# Shaping a minibinder against a DUF4231 protein

The target is a DUF4231 domain-containing protein from Lactobacillales.

Target sequence: MAKMDEKNYIKFRLTDEIDWYDKKSMYHQKIFKRWKISSIISTTLIAPLTSTILMMHWMIYTISFLAAYSIFVESILSLLRYQDLWTSYRHICELLKKEKYMYLTKTGVYRDAELPFQDLVERCETIISSENINWTNLNQNKKEDKNK

The site is mostly helical, running from a lysine-rich stretch through a hydrophobic strip, with W86 and R90 contributing from further along the chain. The binder has 64 residues, forming two helices joined by an acidic loop.

Starting binder: DLKEEMIKIIEESKPKFKKQVAQLKEDDDDDDGEDNEEIDEEIDFAAEFVIKILDFLLYLVKNQ

This is the structural model for those sequences.
């Protein structure tokens, strides 16, 4: 009976947050890779097209566009820090998984804790709260519908 | 001999491109990710298309 609140928290709240951070990490990773491959393609084609410019004079405009596009994409990736963002979400996802497994095995901090479940909730919600500042109001949007 | 230089440039672009694509895929080289397989397939499809473009440019230069 004491494990009903514990089981519901782990199953629905903690696992749901782990899945959310995992999905956010994968989403930003996909965006980063799509932008990066397009930049690699653009830079790869510049030299071959330049070598053929002697055949078609108007190719210089195409080459200039590709160079500008490549610089723009690299600037966007650097400015928005998508690589740092998705690795940060991945890190948070792994931190939450680590806390979950250490709690379930009663390892580390949870081994000698007087109230291990309360420590689990406090530590996990602190991790989650520290990452929510940029999105919305803290403490509510993760657990409730925005429309209500 | 301008032609030979053009051929050399295009032929050198292929292995350089393949190396950059491999490096892009290497950062998530954990075998536990199913979603990584999906994005890697998209990258491979785009890479094959680029290789075909390079081969076409090479064909055009060689058959001038």
């Amino acid at each position: 009976m004491a494990k009903m609140d514990e089981k519901n928290y782990i199953k629905f709240r903690l696992t749901d947050e782990i899945d959310w951070y995992d999905k956010k990490s994968m989403y930003h990773q996909k965006i980063f890779k799509r932008w990066k491959i397009s930049s690699i393609i653009s830079t790869t084609l510049i030299a071959p097209l330049t070598s053929t410019i002697l055949m078609m004079h108007w190719m210089i405009y195409t080459i200039s566009f590709l160079a500008a596009y490549s610089i723009f994409v690299e600037s966007i990736l650097s400015l928005l820090r998508y690589q740092d963002l998705w690795t940060s979400y991945r890190h948070i996802c792994e931190l939450l998984k680590k806390e979950k497994y250490m709690y379930l095995t009663k390892t580390g901090v949870y081994r000698d804790a007087e109230l291990p479940f309360q420590d689990l909730v406090e530590r996990c919600e602190t991790i989650i709260s520290s990452e929510n500042i940029n999105w919305t109001n803290l403490n509510q949007n993760k657990k409730e519908d925005k429309n209500k | 001999d301008l032609k030979e230089e053009m051929i050399k440039i295009i032929e050198e672009s292929k292995p350089k491109f393949k190396k950059q694509v491999a490096q892009l895929k290497e950062d998530d080289d954990d075998d536990d990710g199913e979603d990584n397989e999906e994005i890697d397939e998209e990258i491979d499809f785009a890479a094959e298309f680029v290789i075909k473009i390079l081969d076409f440019l090479l064909y055009l230069v060689k058959n001038q």

All structures and outcomes here are model predictions, with no experiment behind them. Each round mutates the working design, the best binder so far, and is compared with it.

## Round 1: M6R, D28S, V50A

Binder M6 in helix 1 rests on target S51, loop residue D28 salt-bridges target K33, and V50 in helix 2 meets target I41. What happens when all three change?

Predicted binding is improved, and this becomes the working design. R6 hydrogen-bonds to S51's backbone, S28 hydrogen-bonds to K33, and A50 still touches I41. Binder I53 and L54 now reach target L45, perhaps because alanine lets the helix settle closer, though no mutation is isolated.

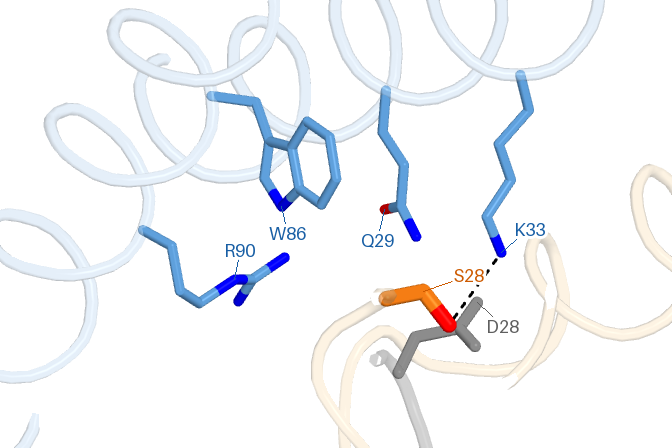
D28S near target Q29, K33, W86 and R90, with the old side chain gray, the new orange and target residues blue. In every panel, a dashed line is a polar contact in that particular model; the description keeps to bonds found in a majority of the models.

## Round 2: D27F, I53L

The binder's D27 only grazes target W86, while I53 contacts target L45. How do phenylalanine and leucine fare?

Predicted binding is essentially unchanged, so neither is kept. F27 lies against target F32, Q83 and W86, and L53 retains L45. Added contact alone seems insufficient.

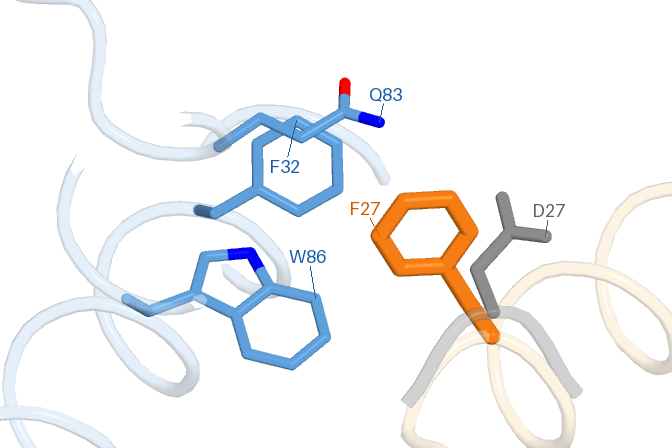
D27F beside target F32, Q83 and W86.

## Round 3: L24K, A50D

Binder L24, in helix 1, nestles among target K33, K36, I37 and I40, and A50 faces target I41. What does charge do here?

Predicted affinity decreases sharply, and no reliable pose emerges. Both charges would face isoleucines, and K24 would also sit near lysines, so either could be responsible.

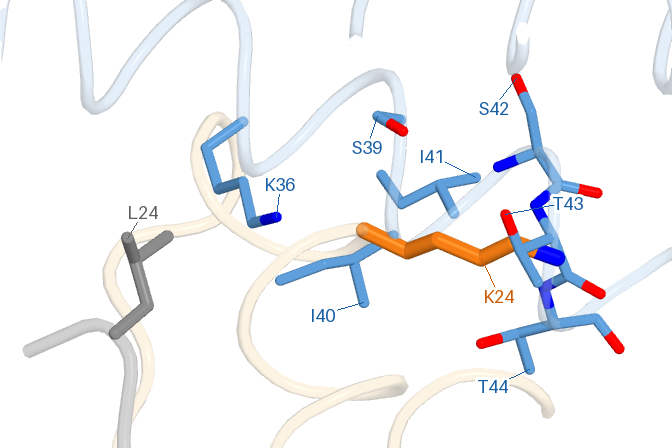
L24K, overlaid on the earlier pose, near target K36, I40 and I41.

## Round 4: D27L, L57F

Binder D27 skims target W86, and L57 in helix 2 covers target P48 and L49. Does larger hydrophobic bulk matter?

The pair is predicted to be harmless but brings no gain. L27 makes only glancing contacts. F57 adds target T52, possibly offset by binder I9 losing target A47.

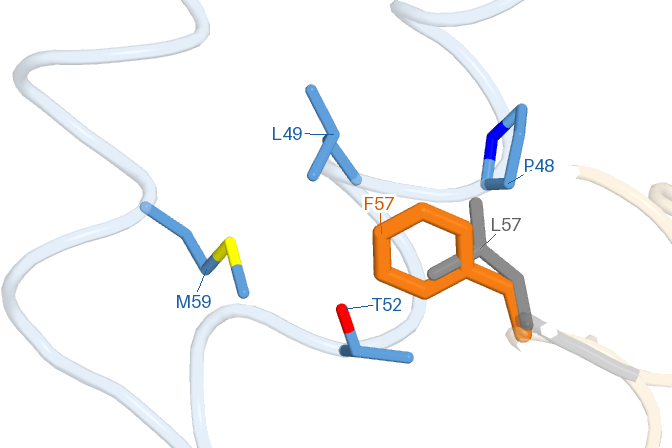
L57F with target P48, L49, T52 and M59.

## Round 5: E11K, S28D, D35F

Binder E11 has no steady partner, S28 hydrogen-bonds to target K33, and D35 in helix 2 touches target M26 and salt-bridges K30. What follows from rearranging these charges?

Predicted binding stays about level. K11 remains unengaged, D28 regains its salt bridge, and F35 leans on M26 and K30, perhaps trading charge attraction for packing.

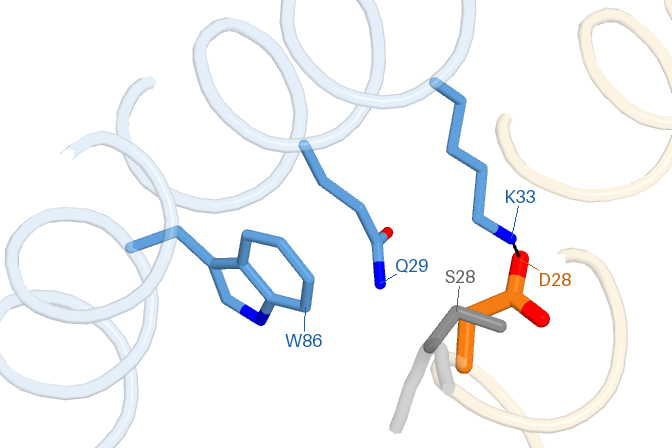
S28D near target Q29, K33 and W86.

## Round 6: I10S, L24F, D35L

Binder I10 sits on target P48, L24 lies by target I37 and I40, and D35 pairs with target K30. How does the interface take these replacements?

They are predicted to be very harmful, leaving no trustworthy pose. Serine may strip hydrophobic cover from P48, or phenylalanine may crowd L24's niche.

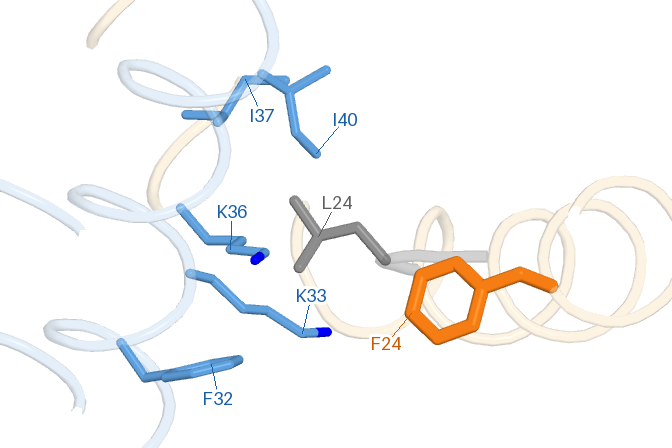
L24F, superimposed on the earlier pose, among target F32, K33, K36, I37 and I40.

## Round 7: D35F, A46H

Binder D35 contacts target M26 and K30, while A46 in helix 2 brushes target I37 and I41. What do two rings offer?

Predicted affinity hardly moves. F35 spreads over target M26, Q29 and K30 at the cost of the salt bridge, and H46 stays peripheral.

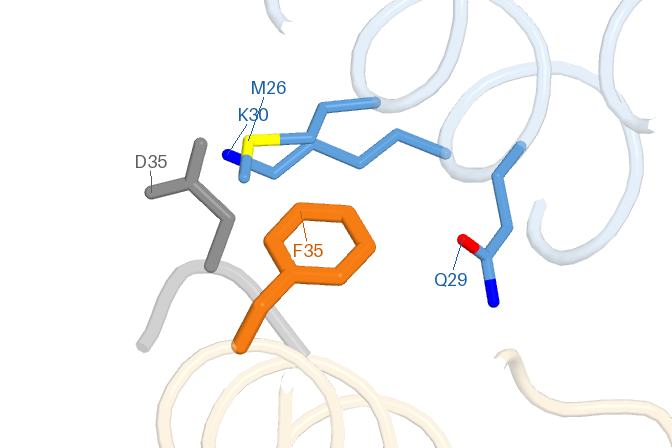
D35F against target M26, Q29 and K30.

## Round 8: S28D

Binder S28 hydrogen-bonds to target K33. What does restoring aspartate do on its own?

Predicted binding is unchanged, and serine stays. D28 forms a salt bridge instead, so either partner seems to suit K33. Round 1's gain therefore probably comes from its other mutations.

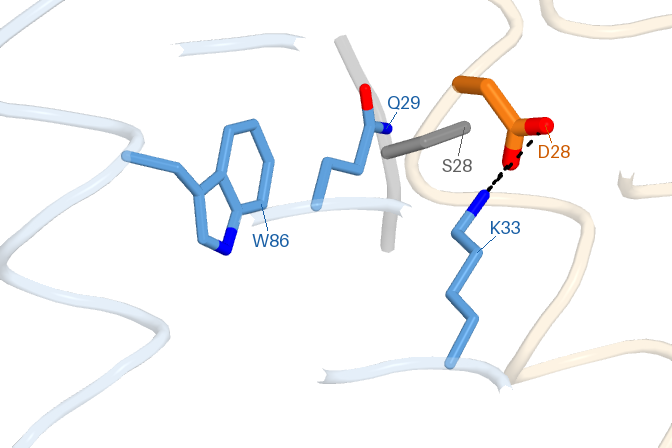
S28D alongside target Q29, K33 and W86.

## Round 9: R6N, A46Y

Binder R6 hydrogen-bonds to target S51's backbone, and A46 is barely in reach of target I37 and I41. Does side-chain size count here?

The variant performs much like the working design in silico. N6 preserves the hydrogen bond, suggesting that arginine's charge is dispensable, and Y46 meets I37 without evident benefit.

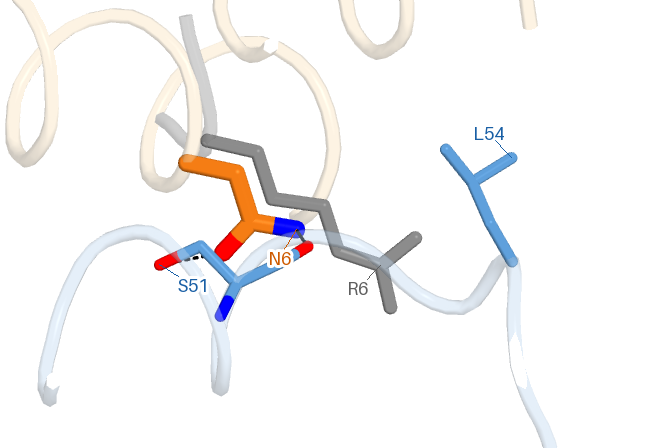
R6N near target S51 and L54.

## Round 10: F17Y, Q20R, L24Q

Along binder helix 1, F17 covers target I40, I41 and T44, Q20 touches I40, and L24 adjoins I37 and I40. What if this face becomes more polar?

The change is expected to reduce affinity greatly, and the pose becomes uncertain. Burying polar groups against isoleucines is probably costly. As in rounds 3 and 6, L24 is replaced, but never alone.

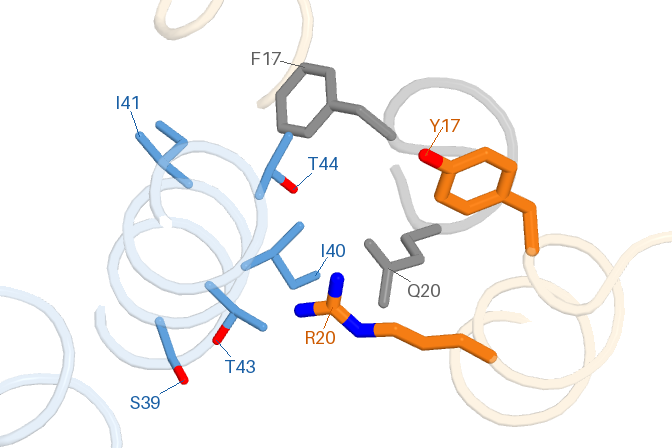
F17Y and Q20R, placed on the earlier pose, near target I40, I41 and T44.

## Round 11: I39D, V61I, Q64L

Binder I39 in helix 2 rests on target K33 and R34, V61 on target T52, and terminal Q64 on target M55. How does this trio compare?

It underperforms in silico. D39 salt-bridges K33 but leaves R34, I61 loses steady contact, and L64 only brushes target L54. The lost packing may outweigh the new charge pair.

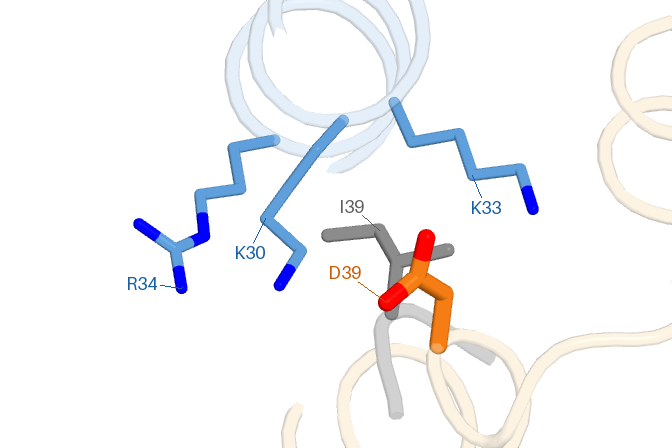
I39D beside target K30, K33 and R34.

## Round 12: D27M

Binder D27 still makes only faint contact with target W86. What does methionine do there?

Predicted affinity increases, and M27 joins the working design. It packs against target F32 and W86 while its backbone hydrogen-bonds to K33, and binder D29 now engages target W86 and R90. Since phenylalanine and leucine brought no gain in their variants, flexible methionine may seat the whole loop better.

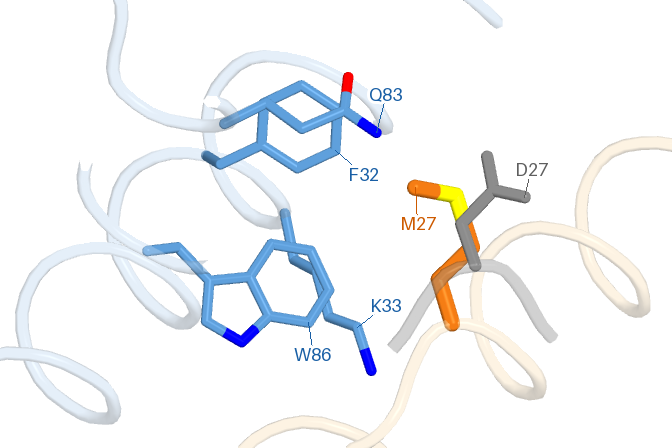
D27M with target F32, K33, Q83 and W86.

## Round 13: R6L, I9N, F17M

In binder helix 1, R6 bonds to target S51, I9 touches target A47, and F17 spans target I40, I41 and T44. How much do these identities matter?

Predicted binding is about the same, so none is adopted. L6 keeps only packing on S51, but N9 supplies a hydrogen bond to it, possibly compensating. M17 retains just T44, and the contacts don't explain why that is tolerated.

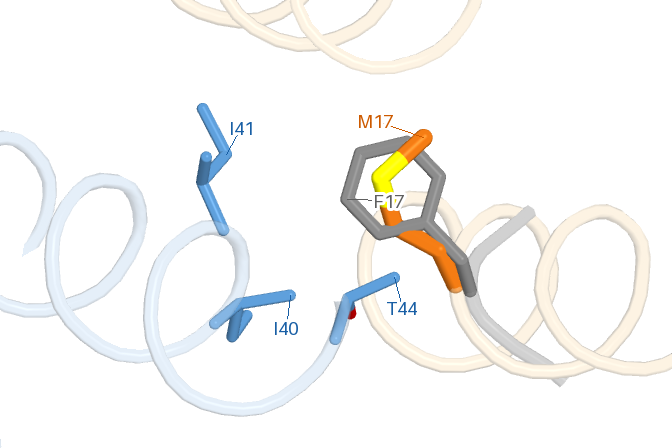
F17M near target I40, I41 and T44.

## Round 14: D29L, E42Q, L54T

Binder D29 hydrogen-bonds to target W86 and salt-bridges R90. In helix 2, E42 pairs with target R34, and L54 covers target L45 and P48. What comes of replacing them?

Predicted binding is reduced. L29 touches target T87 and R90, Q42 hydrogen-bonds to R34, and T54 scarcely reaches its partners. Lost salt bridges and thinner packing could both contribute.

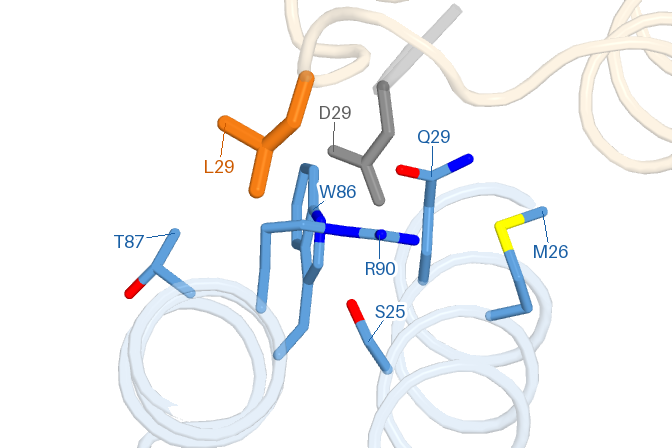
D29L near target W86, T87 and R90.

## Round 15: D35F, I39L

Binder D35 contacts target M26 and K30, and I39 sits a helical turn away on target K33 and R34. What happens when they change together?

The pair is predicted to be helpful and enters the working design. F35 covers target M26, Q29 and K30, and L39 meets Q29, K30 and K33, although binder E38 loses its bridge to K30. D35F brought no gain in earlier combinations, so L39, or a joint patch over the lysines' nonpolar stems, may be responsible.

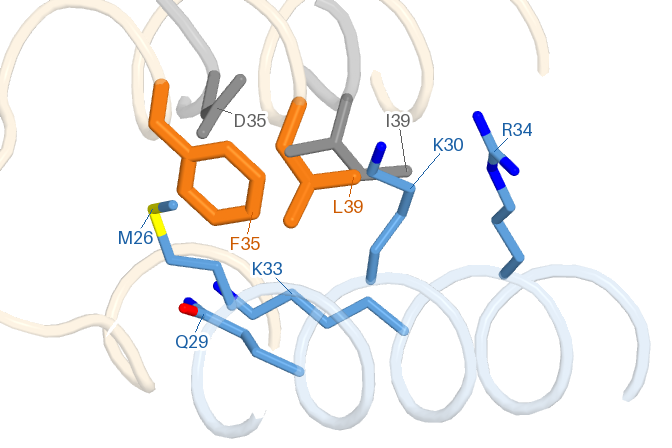
I39L and D35F against target M26, Q29, K30, K33 and R34.

## Round 16: S28A, D31N, N36P

Binder S28 now only grazes target Q29, K33 and W86, loop residue D31 lies near like-charged target E94, and N36 in helix 2 brushes Q29. What is the effect of altering such light contacts?

Predicted affinity drops steeply. A28 and N31 touch little, P36 has no steady partner, and binder D29 loses its hydrogen bond to W86. Proline may distort the helix and adjoining loop, outweighing any relief from repulsion.

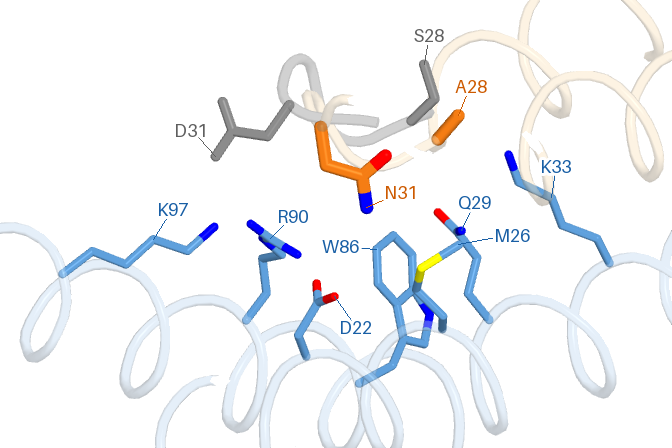
D31N and S28A near target M26, Q29, K33, W86 and R90.

## Round 17: K25E, M27Q, L39P

Binder K25 skims target K33, M27 lies on target F32 and W86, and L39 meets target Q29, K30 and K33. How do these substitutions fare?

The variant badly underperforms in silico. E25 and P39 make no steady contact, Q27 only glances off the aromatics, and binder D29's hold on target W86 and R90 loosens. Lost hydrophobic packing and a helix-disrupting proline are both plausible causes.

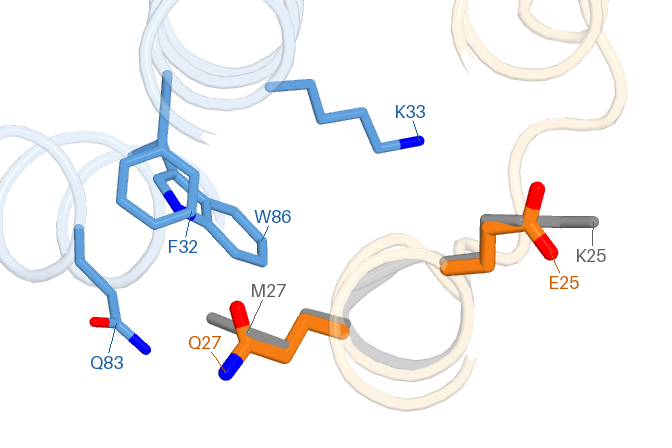
M27Q and K25E near target F32, K33, Q83 and W86.

## The resulting design

The best design comes from round 15 and carries M6R, D27M, D28S, D35F, I39L and V50A. It far outperforms the start in silico, with a confidently modelled interface.

Final binder: DLKEERIKIIEESKPKFKKQVAQLKEMSDDDDGEFNEELDEEIDFAAEFAIKILDFLLYLVKNQ

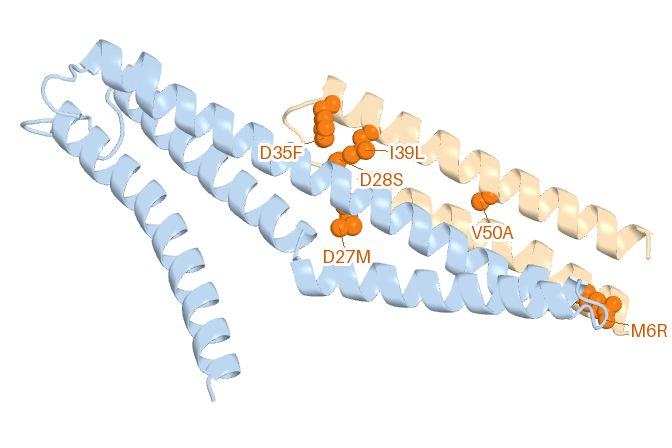
The final complex, with the target pale blue, the binder pale orange and side chains that differ from the start as orange spheres.

## What this target wants

The predictions favor nonpolar side chains along the target's strip from I37 to L49, supplied by binder I10, F17, L24, I43, A50, I53, L54 and L57. Leucine at 24 and a small residue at 50 look safest, though neither is tested alone.

In the binder's loop, the best-supported choice is methionine at 27 against target F32 and W86, with D29 facing target W86 and R90. Binder F35 and L39 are favored together over the target's M26 to K33 stretch, with acidic E42 beside target R34. Binder positions 6, 28 and 46 appear more permissive.

The predictions argue against charged or polar groups facing the target's isoleucines, prolines early in binder helix 2, and giving up packing for a salt bridge, though each warning rests on mutations made in combination.